# Editing a nanobody against a fungal 4'-phosphopantetheinyl transferase

The target was a 4'-phosphopantetheinyl transferase from Agaricomycetes, or possibly one domain of it: MIHGLGTDIVRLSRIVGIVERRGIDSFAKKILSTEELPHFQATPHTKALRVRFLAVRWAVKEAAYKALYPTLKPTWGDLTFYPLHALHTGSKPQLVLRTEDAGEFGELHSSVSHDGDYVLASVIATKKPS

The starting binder was a 120-residue nanobody: QVQLQESGGGLVQPGGSLRLSCAASGSISNVLGMGWYRQTPGNQRELVATITIDGSTYYADSLKGRFTISRENAENTVYLQMNSLKPEDTAIYYCKYGILIRISFMYDYWGQGTQVTVSS

Computed backbone of the complex, before any changes:
Amino acid sequence: MIHGLGTDIVRLSRIVGIVERRGIDSFAKKILSTEELPHFQATPHTKALRVRFLAVRWAVKEAAYKALYPTLKPTWGDLTFYPLHALHTGSKPQLVLRTEDAGEFGELHSSVSHDGDYVLASVIATKKPS
Amino acid sequence: QVQLQESGGGLVQPGGSLRLSCAASGSISNVLGMGWYRQTPGNQRELVATITIDGSTYYADSLKGRFTISRENAENTVYLQMNSLKPEDTAIYYCKYGILIRISFMYDYWGQGTQVTVSS
């Protein structure tokens, strides 16, 4: 049973603008979890790949918030989107929420699509089985 | 059920070293990350270091390279090597494991803490 659904679409150029104005490390610290941040900081990648890493997490976390609100109100840092390595692009994505109480939610299912300058994310929150 | 036990704390002189260990008892799976935190009386626990299951590490800026977090590849045991210890490092040190629950949620589990005291 679906308990919540959220979607978000973001332009890569919007993320580029934020990064250029605020700095990529400052922006990353705002939206990445403690599990994501050291991986992002330690792994050398092109600026384009680092921007996409951030844009994907932005879109997924916005979608997740919409799927969980108002029952849960996750912060940016509460959510981690796997895989953390760009080299594992073929792996099934997994969204994980750090919380003290998942309540009636069973699982989070996510999907991300890219086309040109756009990133689209969808998140479904299921109800815990009775 | 996850139970965590820290060891390796104690009294040490300034400039000395200690190695903390944290081992999980019982059957555990789905560990996503591990970390060390410390707490002095009257203050909130503060991050010392974290390590992900894939080996990526993160350190609080205040440690300036004196501490190293590591883990056993085949076991869910995390270590904190503390070198060049100073009196301000005196605290209770806690380990934390992040455990995946219902595929999509991470619950934090904390050890009971081990005292580290740095004094002459």

Residues are numbered sequentially along each chain, not by an antibody scheme. In the starting model, the binder's CDR3 ran along the target strand Q94–R98 and reached the stretch from T99 to L108. CDR1 touched target V96, while CDR2 met target E35, L37, P38 and H85.

All structures and outcomes here were computed by structure prediction, and none was measured in a lab. Each trial was compared with the parent, the best design up to that point.

## Trial 1: F105G

F105G, in CDR3, was expected to hurt badly. The binder's phenylalanine had nestled among target L97, T99, A102, L108 and the target's own F105. With glycine, the model could no longer place the binder reliably, suggesting that the ring anchored the loop in this largely hydrophobic pocket.

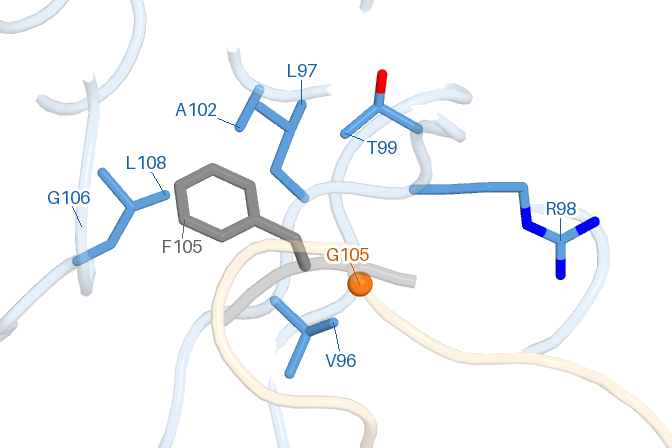
F105G near target L97, T99, A102 and L108, with the old side chain gray, the new one orange and target residues blue. Each close-up shows one of several predicted models, with close polar atoms joined by dashes; a bond that most other predictions lack is treated as absent in the text.

## Trial 2: S104V, F105H and D108W

Together, the CDR3 edits S104V, F105H and D108W were expected to hurt severely. Binder S104 had hydrogen-bonded to the backbone of target L97 and L108, binder F105 had filled the pocket, and D108 had formed a salt bridge with target R98. The variant had no dependable pose, and no single edit could be blamed.

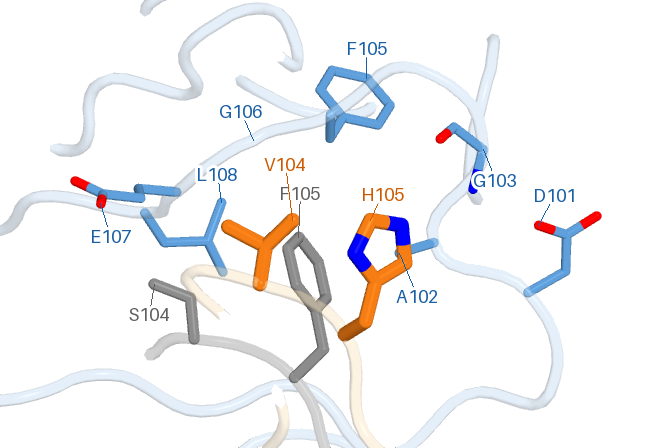
F105H and S104V near target A102, F105, E107 and L108, with the variant laid onto the earlier design's pose.

## Trial 3: Y107R

Y107R, also in CDR3, was expected to help. The tyrosine had rested against target T99 and E100 and hydrogen-bonded to the backbone of A102. Arginine concentrated on target E100, lying against it, bonding to its backbone and forming a salt bridge. This charge pairing probably explained the gain, although other contacts also moved: binder K96 gained a hydrogen bond to target T34, while binder I103 lost one to target Q94. Y107R was carried forward.

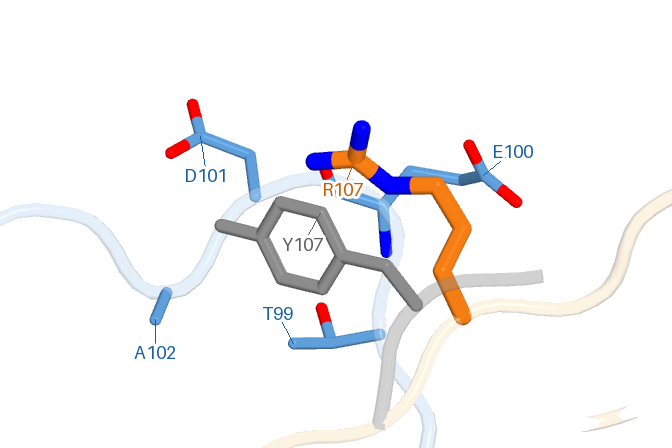
Y107R beside target T99, E100, D101 and A102.

## Trial 4: L32F

In CDR1, L32F was expected to hurt considerably. The leucine had only grazed target E35, Y82 and V96. Phenylalanine settled against Y82, but the whole binder shifted, and its T50, T52 and S56 lost contacts with target T34 and P38 as others formed nearby. In this parent, the larger ring apparently fitted only at the cost of the existing pose.

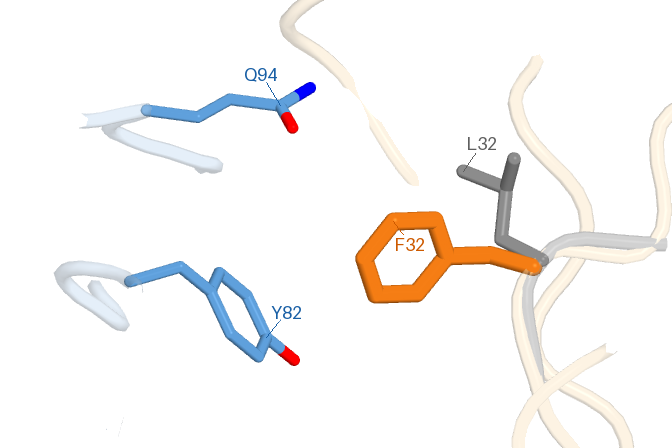
L32F near target Y82 and Q94, with the old binder laid onto the new pose.

## Trial 5: M106V

The CDR3 edit M106V was expected to hurt. Valine preserved the backbone hydrogen bonds to target L97 and T99 and still touched V96 and R98, but it did not reach E35 as methionine had. The short, branched side chain probably covered too little of this surface.

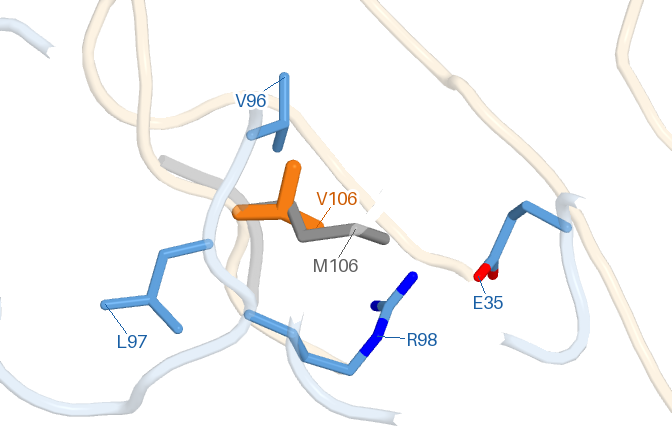
M106V with target E35, V96, L97 and R98.

## Trial 6: S104N

S104N, in CDR3, was expected to help. Asparagine kept everything serine had provided: backbone pairing with target L97, a hydrogen bond to the backbone of L108, and contact with E107 and L108. It added a hydrogen bond to the backbone of target L95. An amide can both donate and accept hydrogen bonds, which plausibly let it bridge the two target strands. The parent now carried Y107R and S104N.

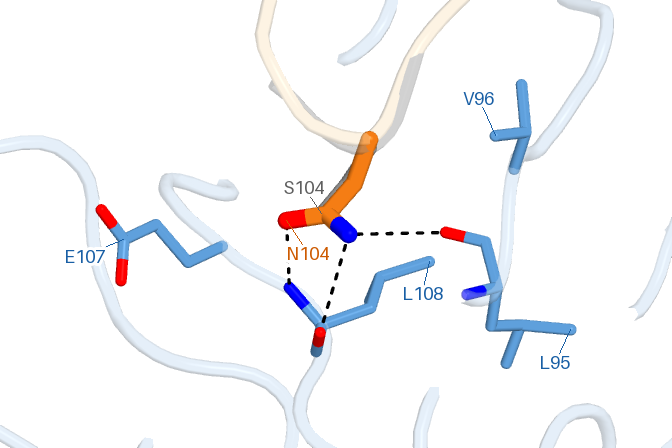
S104N among target L95, V96, E107 and L108.

## Trial 7: Y58D

Y58D, in CDR2, was expected to hurt greatly. The tyrosine had lain across L37, P38 and Q41 on a target helix, whereas aspartate touched only P38. Hydrogen bonds from binder D54 to target H39 and from binder K96 to target T34 also disappeared, with D54 turning to target H85. A small, charged group seemed a poor substitute for the broad ring.

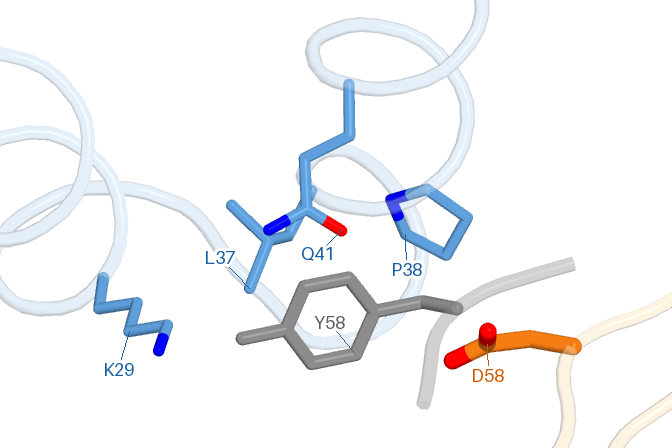
Y58D near target K29, L37, P38 and Q41.

## Trial 8: Y58N

A neutral replacement at the same CDR2 position, Y58N, was likewise expected to hurt greatly. Asparagine also kept only target P38, and binder K96 again lost its bond to target T34. Since removing the charge brought no rescue, the missing ring was the likelier cause in both trials.

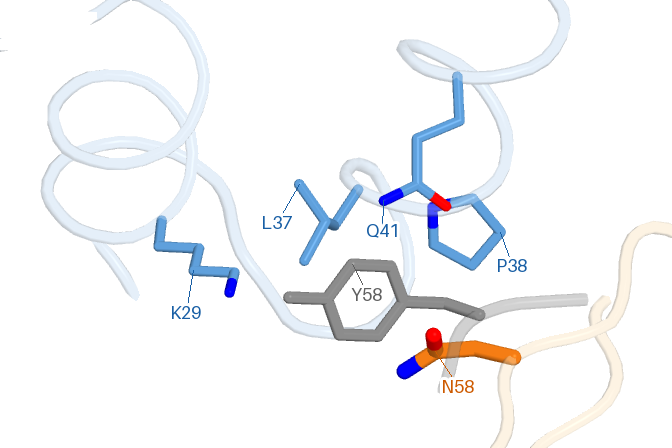
Y58N near target K29, L37, P38 and Q41.

## Trial 9: D108A

D108A, in CDR3, was expected to hurt sharply. The aspartate had leaned on target R98 and formed a salt bridge with it, while sitting near the like-charged target E35. Alanine merely brushed target R98 and E100. The salt bridge was apparently worth much more than relief from that repulsion.

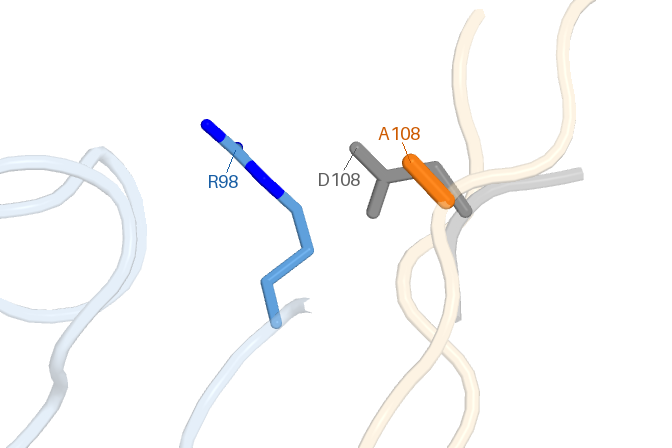
D108A beside target R98.

## Trial 10: M106Y

The aromatic CDR3 edit M106Y was expected to hurt badly. Tyrosine retained the backbone bonds to target L97 and T99, lay against V96, L97 and R98, and replaced methionine's contact with E35 by a hydrogen bond. These contacts did not explain the drop. Taken with M106V, the result hinted that the position suited a long, flexible side chain.

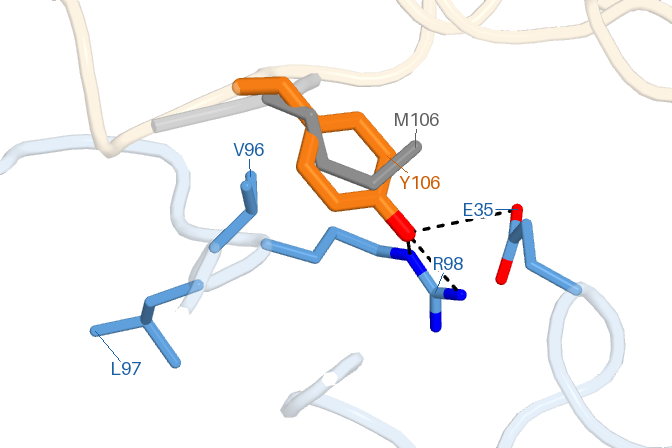
M106Y with target E35, V96, L97 and R98.

## Trial 11: F105W

Enlarging the CDR3 ring with F105W was expected to hurt. Tryptophan kept phenylalanine's contacts with target L97, A102, F105 and L108, extended to L72, T99 and G106, and hydrogen-bonded to the backbone of G106. Nothing in those contacts accounted for the loss, though the pocket may simply have matched phenylalanine's size better.

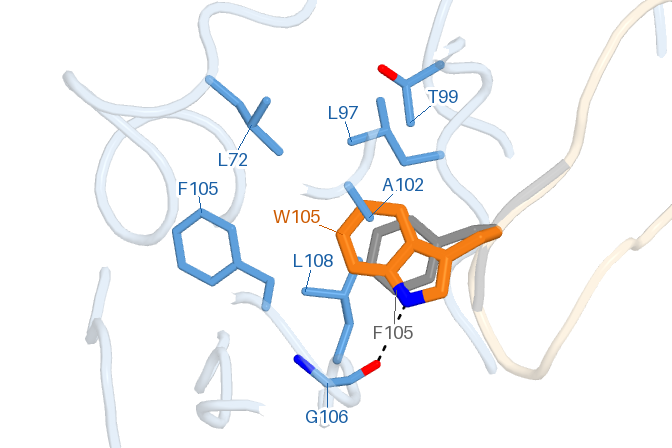
F105W among target L72, L97, A102, F105, G106 and L108.

## Trial 12: R102E

The CDR3 charge reversal R102E was expected to hurt heavily. The arginine had hydrogen-bonded to the backbone of target F105 and lain against target K128, despite their shared positive charge. Glutamate might have paired with that lysine, but it made no lasting contact with the target. Arginine's reach and its ability to donate a hydrogen bond probably mattered more than the nearby charge.

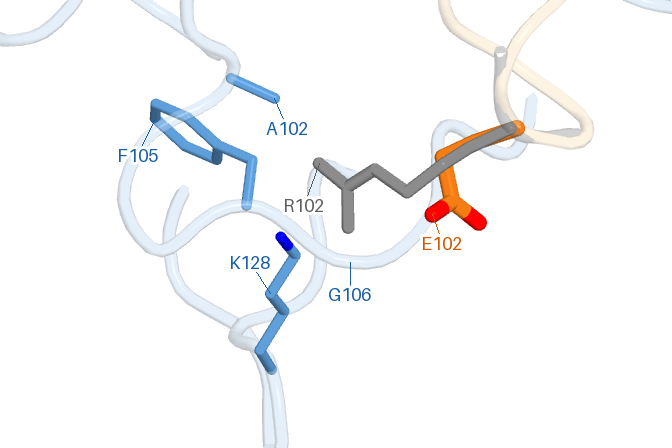
R102E near target A102, F105, G106 and K128.

## Trial 13: R102Q, F105L and R107Q

Combining R102Q, F105L and R107Q in CDR3 was expected to hurt severely. The edits replaced the arginine bonded to the backbone of target F105, the ring in the pocket, and the arginine paired with target E100. The model found no trustworthy placement, so their separate effects could not be read.

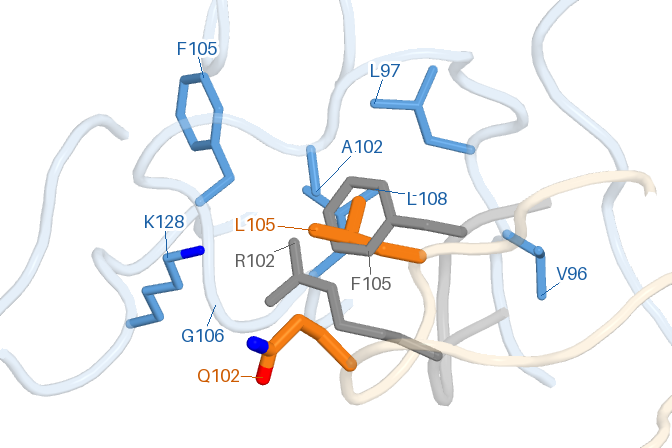
F105L and R102Q near target L97, A102, F105, L108 and K128.

## Trial 14: L32G

L32G, in CDR1, was expected to hurt considerably. Glycine gave up leucine's light touch on target E35, Y82 and V96. Binder I53 came to rest on Y82, while binder T52, D54 and S56 lost their hold on target P38 and H39. As in trial 4, changing position 32 disturbed CDR2, suggesting that it influenced how that loop sat.

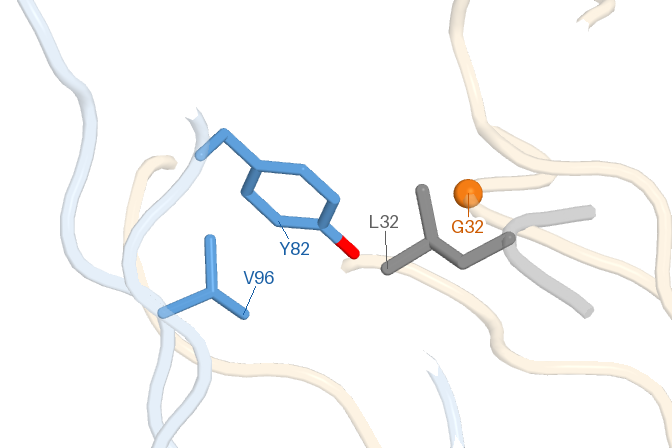
L32G near target Y82 and V96.

## Trial 15: Y58G

Removing the CDR2 side chain with Y58G was expected to hurt greatly. In place of tyrosine's spread over target L37, P38 and Q41, glycine only skimmed P38 and H39. Binder T52, D54 and S56 also lost their contacts with that helix. All the smaller replacements thus pointed to a need for a broad side chain here.

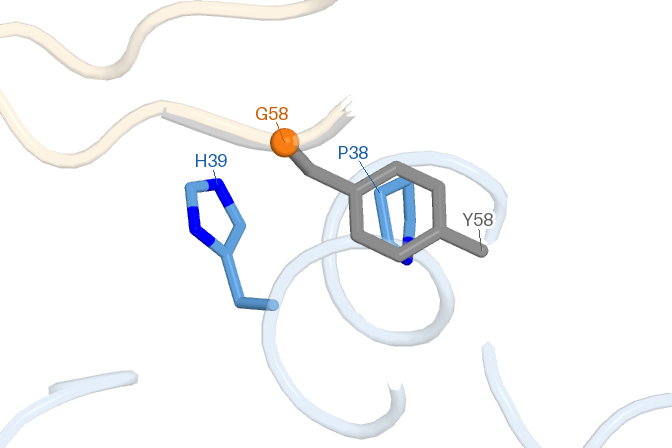
Y58G near target P38 and H39, with the old binder laid onto the new pose.

## Trial 16: R107L

R107L, in CDR3, was expected to hurt sharply. Leucine still touched target E100 but could form neither the salt bridge nor the hydrogen bond to its backbone. Since tyrosine had also ranked below arginine, the polar interactions with E100 seemed to count for more than contact alone.

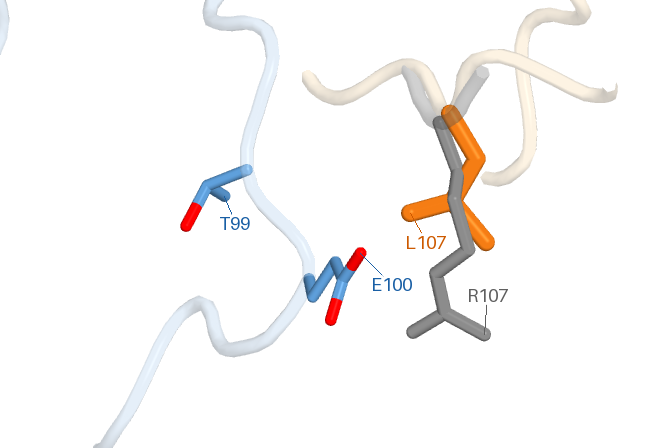
R107L beside target T99 and E100.

## Trial 17: L32F, S56F and G98A

L32F in CDR1, S56F in CDR2 and G98A in CDR3 were together expected to help. Binder F32 sat against target E35, T80, Y82 and V96, turning leucine's faint contacts into firm ones. F56 extended serine's contact with target P38 to H39 and A42. Binder A98 lightly touched target E35 and R98, where glycine had made no stable contact, and binder K96 gained a salt bridge with E35.

Broader coverage was a plausible reason, but no edit could be credited separately. L32F alone had been expected to hurt in a parent lacking S104N, so its effect probably depended on its surroundings. All three edits were carried forward.

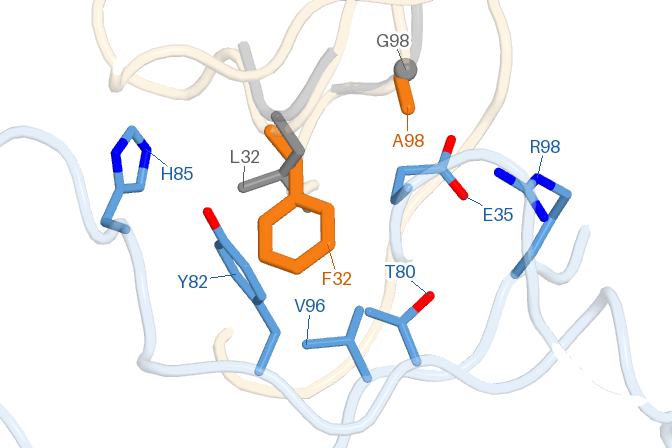
L32F and G98A near target E35, T80, Y82, V96 and R98.

## Trial 18: I53L

I53L, in CDR2, was expected to make little difference. Isoleucine had no persistent target contact, and leucine only brushed target Y82. Such a conservative exchange at the edge of the interface probably had little to alter, and the parent was retained.

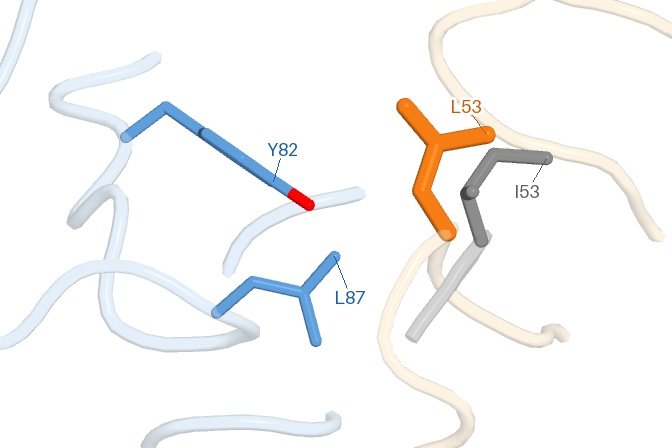
I53L near target Y82 and L87.

## The resulting design

The best design overall came from trial 17 and carried L32F, S56F, G98A, S104N and Y107R. It ranked far above the start, and its interface was predicted with confidence.

Its sequence was: QVQLQESGGGLVQPGGSLRLSCAASGSISNVFGMGWYRQTPGNQRELVATITIDGFTYYADSLKGRFTISRENAENTVYLQMNSLKPEDTAIYYCKYAILIRINFMRDYWGQGTQVTVSS

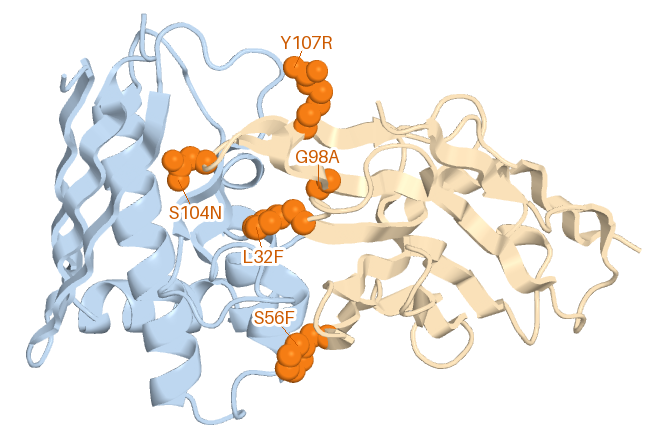
The whole final complex, with the target pale blue, the binder pale orange and the side chains that differ from the start as orange spheres.

## What this target wants from a binder

The predictions favored a CDR3 whose backbone paired with target L97 and T99. Along that loop, they preferred asparagine at binder position 104 to bridge the backbones of target L95 and L108, phenylalanine at 105 to fill the hydrophobic pocket, and flexible methionine at 106 to span target E35, V96 and R98. Charged binder residues flanked this core: R102 bonded to the backbone of target F105, R107 paired with target E100, and D108 paired with target R98.

Beyond CDR3, the predictions favored the broad ring of binder Y58 over target L37, P38 and Q41. Phenylalanines at binder positions 32 and 56 covered the surfaces around target Y82 and P38, but were favored only as a set with G98A.

They argued against shrinking binder positions 32, 58, 105 or 106, and against bulkier rings at 105 or 106, even where those added contacts. They also disfavored giving up the salt bridges to target E100 and R98, or removing binder R102 or D108 merely because a like charge lay nearby.